Variants of a minibinder against the UPF0102 protein K1W68_11770

The target was the UPF0102 protein K1W68_11770 from Acetobacteraceae.

Target sequence: MTSPVPPSSPGWRRRAVGRRSHHKGLEAERKVMDHLRAEGWTILAHRARTAWGEIDIVAIRDGLLVFTEVKARASIMQAGDAISPRTMQRLMNAAQGLCMLNAGWAYDGMRFDVVVVLPDGHMHRIEDAFRME

Starting binder sequence: SEEIRKILEKMWEEHKGEPDKGKLKEKWKELFKTKEGIEILNKVLWFILLNPKYAKMRRDDKEFRDFAQLAHAVLNENA

Backbone model:
Amino acid sequence: MTSPVPPSSPGWRRRAVGRRSHHKGLEAERKVMDHLRAEGWTILAHRARTAWGEIDIVAIRDGLLVFTEVKARASIMQAGDAISPRTMQRLMNAAQGLCMLNAGWAYDGMRFDVVVVLPDGHMHRIEDAFRME
Amino acid sequence: SEEIRKILEKMWEEHKGEPDKGKLKEKWKELFKTKEGIEILNKVLWFILLNPKYAKMRRDDKEFRDFAQLAHAVLNENA
């Protein structure tokens, strides 16, 4: 666990994180996929584009279909500010579209996860980060 | 969700009974054109995708898949 750190000023931190997130986003996604494969998940899609948005990773294991949003962050203190209600709705709309287009995905459960990847390569998975009402 | 299930089942019976799917699509576009109608249709689609009762139908029944895809097209065009 990292030491508590107060939030950085928005201007400076957003600029630095944004630039790193662009490059680190793909690297982080690849690390997450490798980790999922090692745990026995089958990767169904990576950066799946739909009319409603892009899903970072779609994976399935034992009938559980999981849509994963990957976040590269400088520290765990930053993990909680990643998903807005608008972003959550976009991801859910995209997942709905993917399921309609991929009727062959044989699942009997569905979950939305967020995986936070830190600079040292540690991953923190937030299982079931979004729920349908 | 009982109300959503009833709406789903009514739409499914309408789909099975209407050979002209273009006519049915226009009917559903009108029925679900309001904000509240769009929200209901979205809930119907998630009910199809998440309820275990429909898992086998989603995989094995082409007409059910065609039905779900038509309803999804209506949602997209109205949203």

All structures and binding outcomes described here were predicted by computation, and none was measured.

The first round made Trp46Ile in the starting binder, and the mutation was predicted to make it bind far worse. Trp46, on binder helix 3, had rested against target Met92, Gln96, Met110 and Met132, whereas the isoleucine variant could not be placed reliably. A small branched side chain probably could not cover this methionine-rich patch as the broad indole had. The starting binder remained the template, meaning the best design so far, from which each new variant was made.

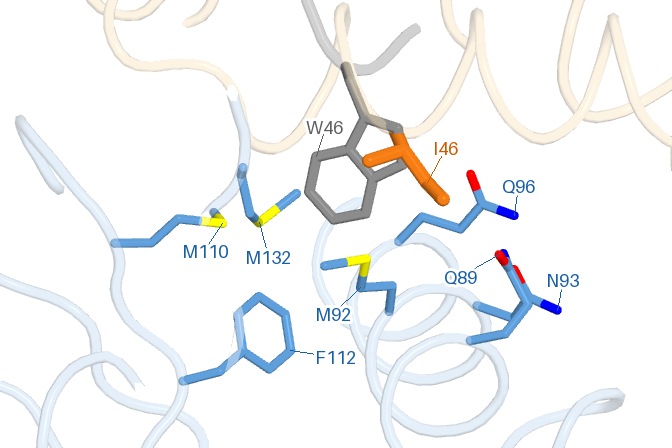
Trp46Ile, with the old side chain in gray, the new one in orange and target residues, including Met92, Gln96, Met110 and Met132, in blue. The close-ups each come from a single predicted structure, whose polar contacts are dashed; only those that persist from model to model count as bonds in the text.

With Trp46Leu, in round two, the binder was expected to hold the target much less avidly. Again no dependable model of the complex emerged. Leucine is hydrophobic but branches differently from isoleucine, so their shared result suggested that the patch needed the size or flat face of the ring. Trp46 stayed.

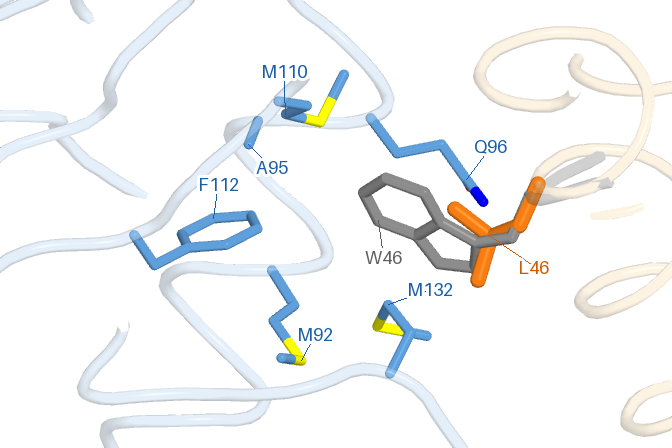
Trp46Leu laid onto the template's pose, near target Met92, Gln96, Met110 and Met132.

In round three, predicted binding by the His72Asn variant resembled that of the template. His72, on binder helix 5, had touched target Trp52, Gln96 and Met100, while asparagine reached only Met100. Target Trp52 also lost its packing with binder Asn76 but met binder Ala79, which may have compensated. The histidine was kept.

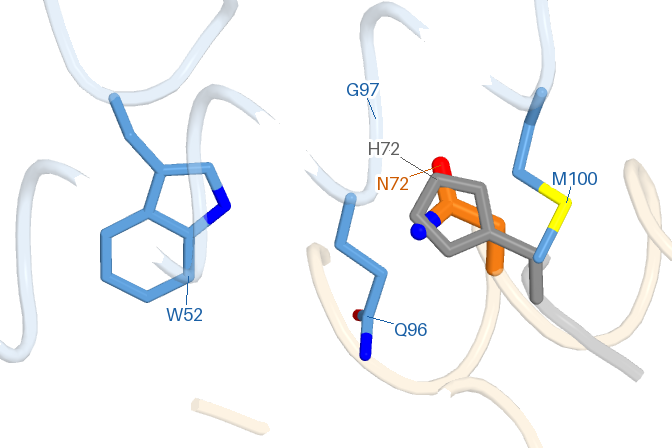
His72Asn beside target Trp52, Gln96, Gly97 and Met100.

With Leu49Phe, in round four, the binder ranked below the template in computed binding. Leu49, on binder helix 3, had nestled against target Gln96, Cys99 and Met100 while its backbone hydrogen-bonded to target Tyr107. The variant's placement was uncertain, so crowding by the larger ring was only a plausible explanation. Leucine was retained.

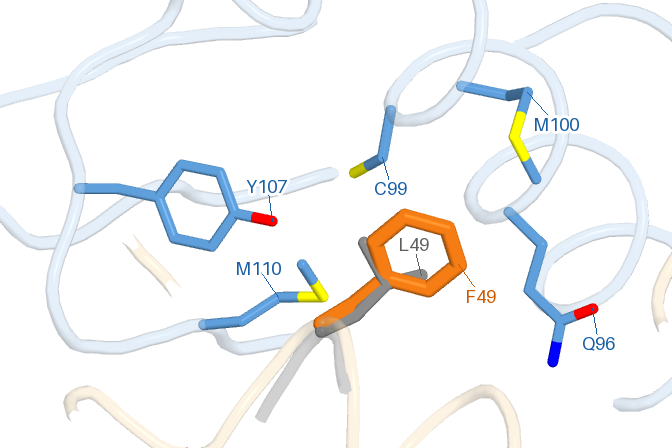
Leu49Phe among target Gln96, Cys99, Met100, Tyr107 and Met110.

When the binder underwent His72Ile in round five, its complex was predicted to form far less readily. No trustworthy arrangement replaced the histidine's contacts with target Trp52, Gln96 and Met100, and the mutation was dropped. Since asparagine had been tolerated, the trouble was probably isoleucine's branching near the backbone or its lack of a polar group, more than the loss of the ring.

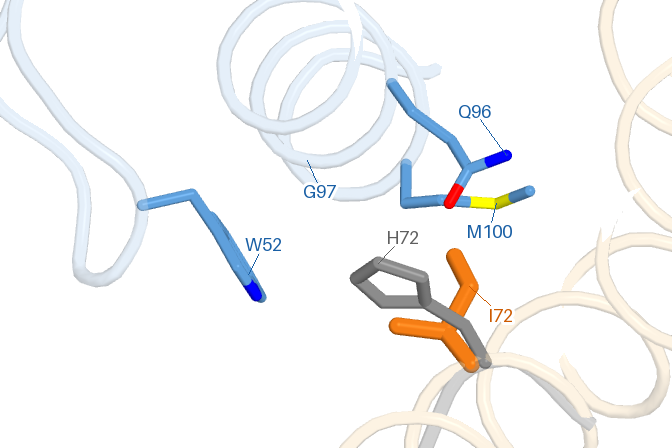
His72Ile laid onto the template's pose, near target Trp52, Gln96, Gly97 and Met100.

Round six tried Trp28Phe, which made the modelled binding worse. Trp28, on binder helix 2, had no persistent contact with the target, and the variant lacked a well-defined binding mode, so the contacts did not explain the loss. The tryptophan, which stayed, may have supported the binder's own fold.

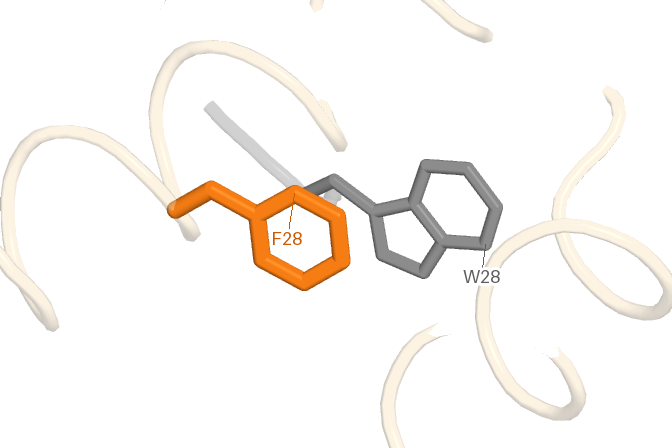
Trp28Phe, with no target residue close enough to be drawn.

With Leu50Tyr, in round seven, the binder was expected to bind much as before. Either side chain at this helix 3 position lay against target Met110 and Met132, suggesting room for a ring. Binder Trp46 picked up target Phe112 and binder Arg58 gained a hydrogen bond to target Tyr107, but binder Leu45 lost target Met100. The template was unchanged.

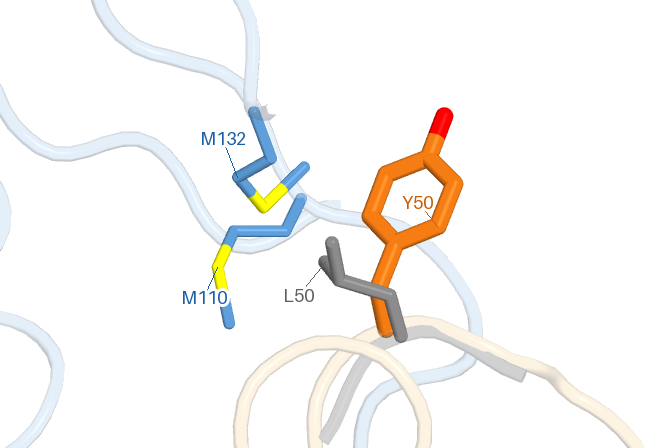
Leu50Tyr beside target Met110 and Met132.

In round eight, predicted binding by the Asn76Arg variant surpassed that of the template. Asn76, on binder helix 5, had both touched target Trp52 and hydrogen-bonded to it, and arginine kept only the packing. Its long, positively charged side chain can lie favorably against an indole face, which may have outweighed the lost bond. This variant became the template.

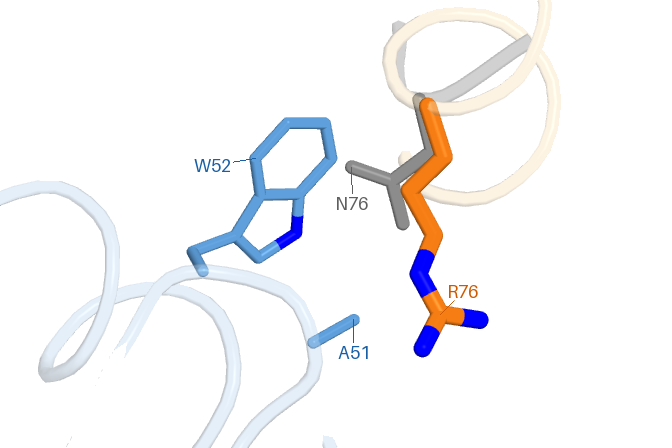
Asn76Arg beside target Ala51 and Trp52.

With Asn42Gln, in round nine, the binder ranked far below the template in predicted binding. Asn42, on binder helix 3, had hydrogen-bonded to target Gln96, but the variant found no convincing position on the target. Glutamine carries the same amide one methylene farther out, so the bond probably depended on precise reach. Asn42 was kept.

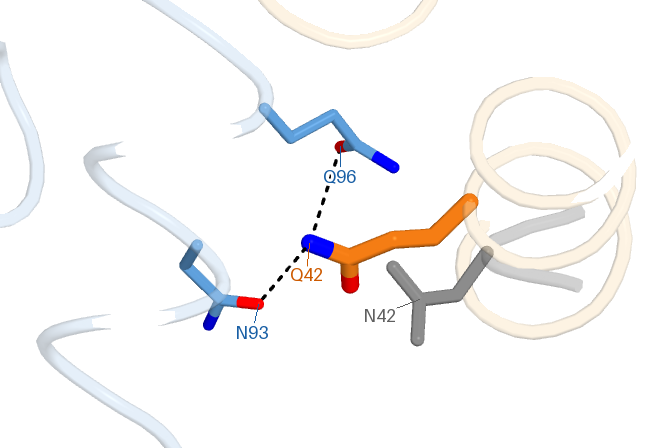
Asn42Gln near target Asn93 and Gln96.

Once the binder underwent Arg58Lys in round ten, its complex was computed to form far more readily. Arg58, on binder helix 4, had leaned on target Tyr107, whereas lysine hydrogen-bonded to the backbone of target Cys99. Either that bond or relief from the bulky guanidinium group could have explained the gain. Lys58 joined Arg76 in the template.

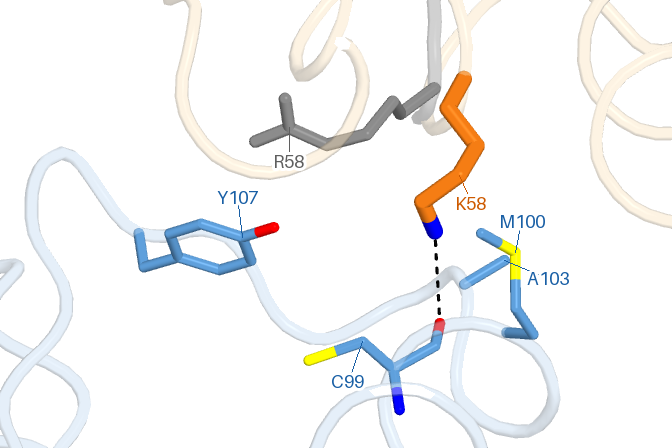
Arg58Lys among target Cys99, Met100, Ala103 and Tyr107.

Round eleven tried Lys58Ala, which made little difference to predicted binding. Alanine gave up the bond to target Cys99 and only grazed target Ala103, while binder Ala55 and Arg59 gained contacts with target Tyr107 and Gly104, respectively. The lysine's bond thus seemed dispensable, and the previous gain more likely came from removing arginine. The template kept Lys58.

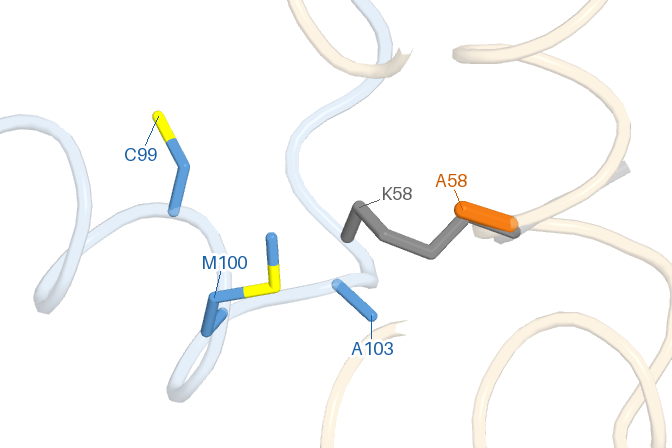
Lys58Ala near target Cys99, Met100 and Ala103.

With Asn42Ala, in round twelve, the binder was predicted to bind much less avidly. Alanine still hydrogen-bonded to target Gln96, but through its backbone, and binder His72 lost its contact with that glutamine. Together with Asn42Gln, this suggested that the position needed both the amide and the length of asparagine, which was retained.

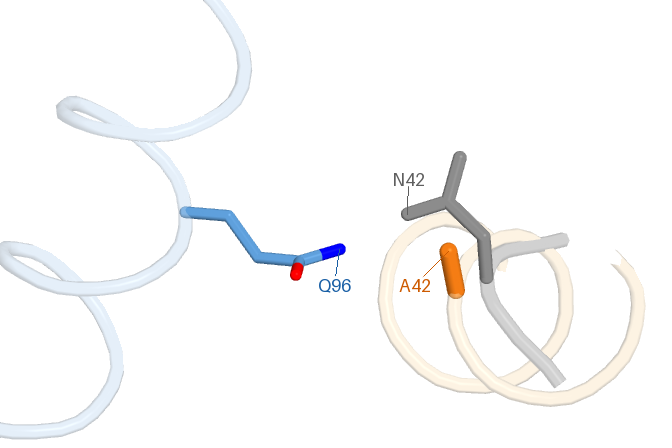
Asn42Ala beside target Gln96.

In round thirteen, modelled binding by the Lys58Arg + Arg76Ile variant trailed far behind that of the template. Binder Arg58 returned to target Tyr107, packing and hydrogen-bonding there in place of the lysine's bond to Cys99. Binder Ile76 kept contact with target Trp52 and added Asn93. Reversing round ten could have accounted for the loss by itself, so the isoleucine's effect remained unknown. Neither mutation was kept.

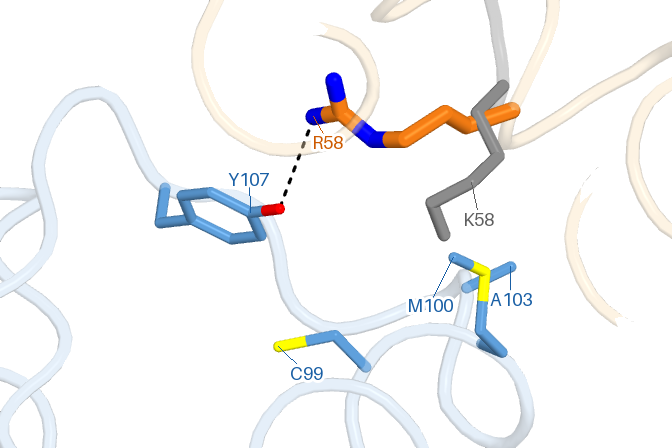
Lys58Arg among target Cys99, Met100, Ala103 and Tyr107.

With Val44Ile, in round fourteen, the binder ranked alongside the template in computed binding. Neither residue at this helix 3 position engaged the target consistently, which fitted the neutral result. Binder Trp46 gained a contact with target Phe112 without evident benefit, and valine stayed.

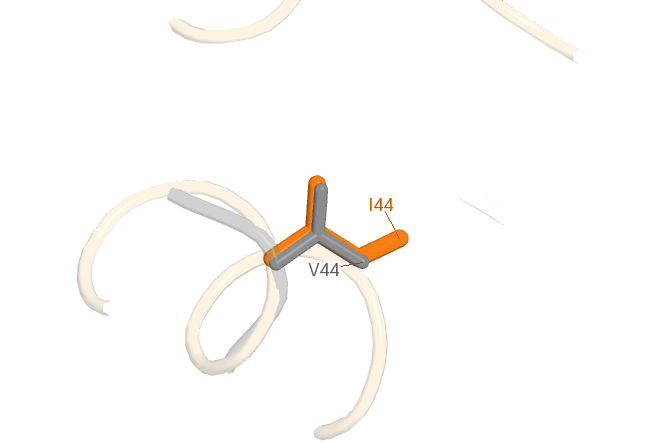
Val44Ile, with no target residue near enough to be shown.

When the binder underwent Leu50Ala + His72Tyr in round fifteen, its complex was expected to form about as readily. Binder Ala50 lost target Met110 and merely brushed Met132, while binder Tyr72 kept target Gln96 and Met100 but not Trp52. Binder Leu45 also left target Gln96. New contacts from binder Ala55 and Arg59 to target Tyr107, and from binder Gln69 to target Met100, may have offset these losses. The pair was not carried forward.

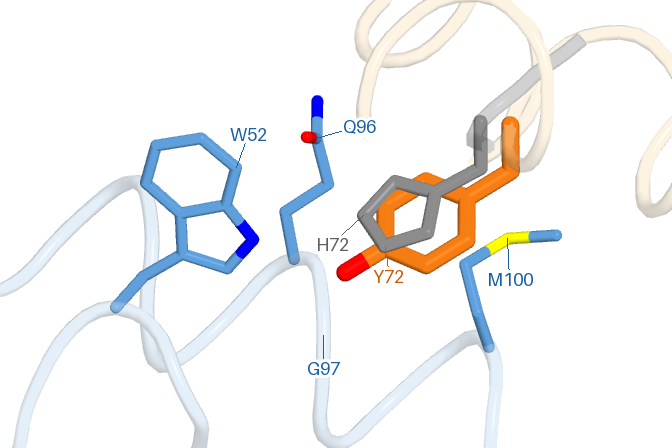
His72Tyr beside target Trp52, Gln96, Gly97 and Met100.

Round sixteen tried Leu45Val + Lys58Ile, which made the predicted binding better. On binder helix 3, the shorter Val45 kept target Gln96 but let go of Met100. Binder Ile58 traded the bond to target Cys99 for nonpolar contact with Ala103. Meanwhile binder Trp46 reached target Phe112, binder Ala55 met target Tyr107, and binder Arg59 hydrogen-bonded to that tyrosine's backbone. The helices may have seated more snugly, though neither mutation could be credited alone. Both entered the template.

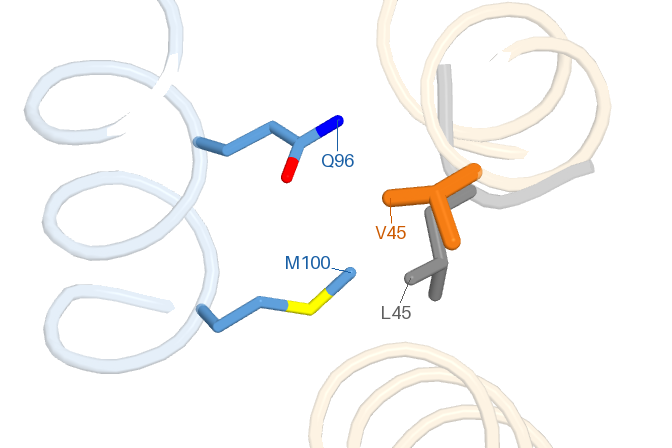
Leu45Val beside target Gln96 and Met100.

With Ile38Arg, in round seventeen, the binder was expected to bind essentially as before. Neither side chain at this helix 3 position made lasting contact with the target, which probably explained why the added charge mattered little. Isoleucine stayed.

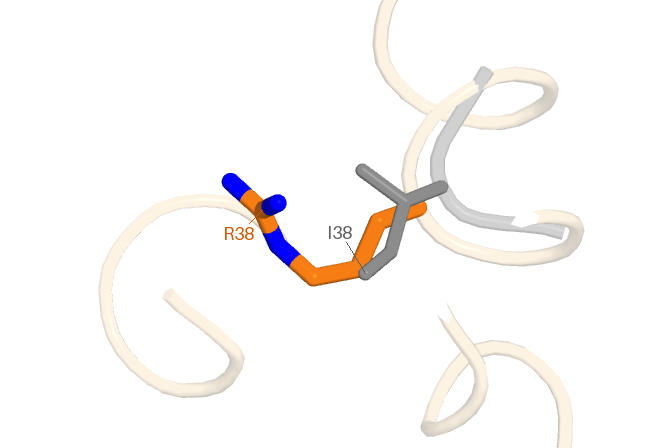
Ile38Arg, with no target residue close enough to appear.

The best design was the one from round sixteen. It carried Leu45Val + Arg58Ile + Asn76Arg relative to the start, was predicted to bind far better than the starting binder, and had a confidently modelled interface.

Final binder sequence: SEEIRKILEKMWEEHKGEPDKGKLKEKWKELFKTKEGIEILNKVVWFILLNPKYAKMIRDDKEFRDFAQLAHAVLRENA

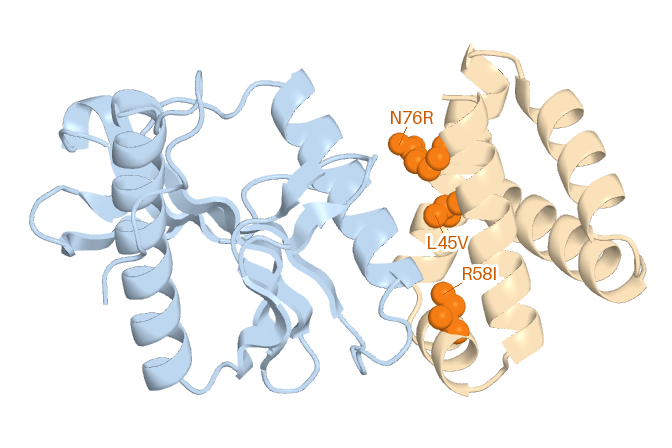
The whole final complex, with the target in pale blue, the binder in pale orange and the side chains that differ from the start as orange spheres.

Overall, the predictions favored a binder anchored by helix 3, with a broad Trp46 over target Met92, Gln96, Met110, Phe112 and Met132, an aliphatic Leu49 against target Gln96, Cys99 and Met100, and the short amide of Asn42 bonded to target Gln96. Binder position 50 appeared more permissive. At binder position 58 on helix 4, they favored lysine or alanine over arginine, and the best result paired isoleucine there with Val45.

On binder helix 5 they favored Arg76, which in the final model lay against target Trp52 and hydrogen-bonded to target Asn93. Binder position 72, beside target Met100, accepted side chains with a polar group: histidine, asparagine or, together with Leu50Ala, tyrosine. The binder changes to avoid, by these predictions, were isoleucine or leucine at 46, a longer or shorter side chain at 42, phenylalanine at 49, arginine at 58, isoleucine at 72 and, even without a steady target contact, phenylalanine in place of Trp28.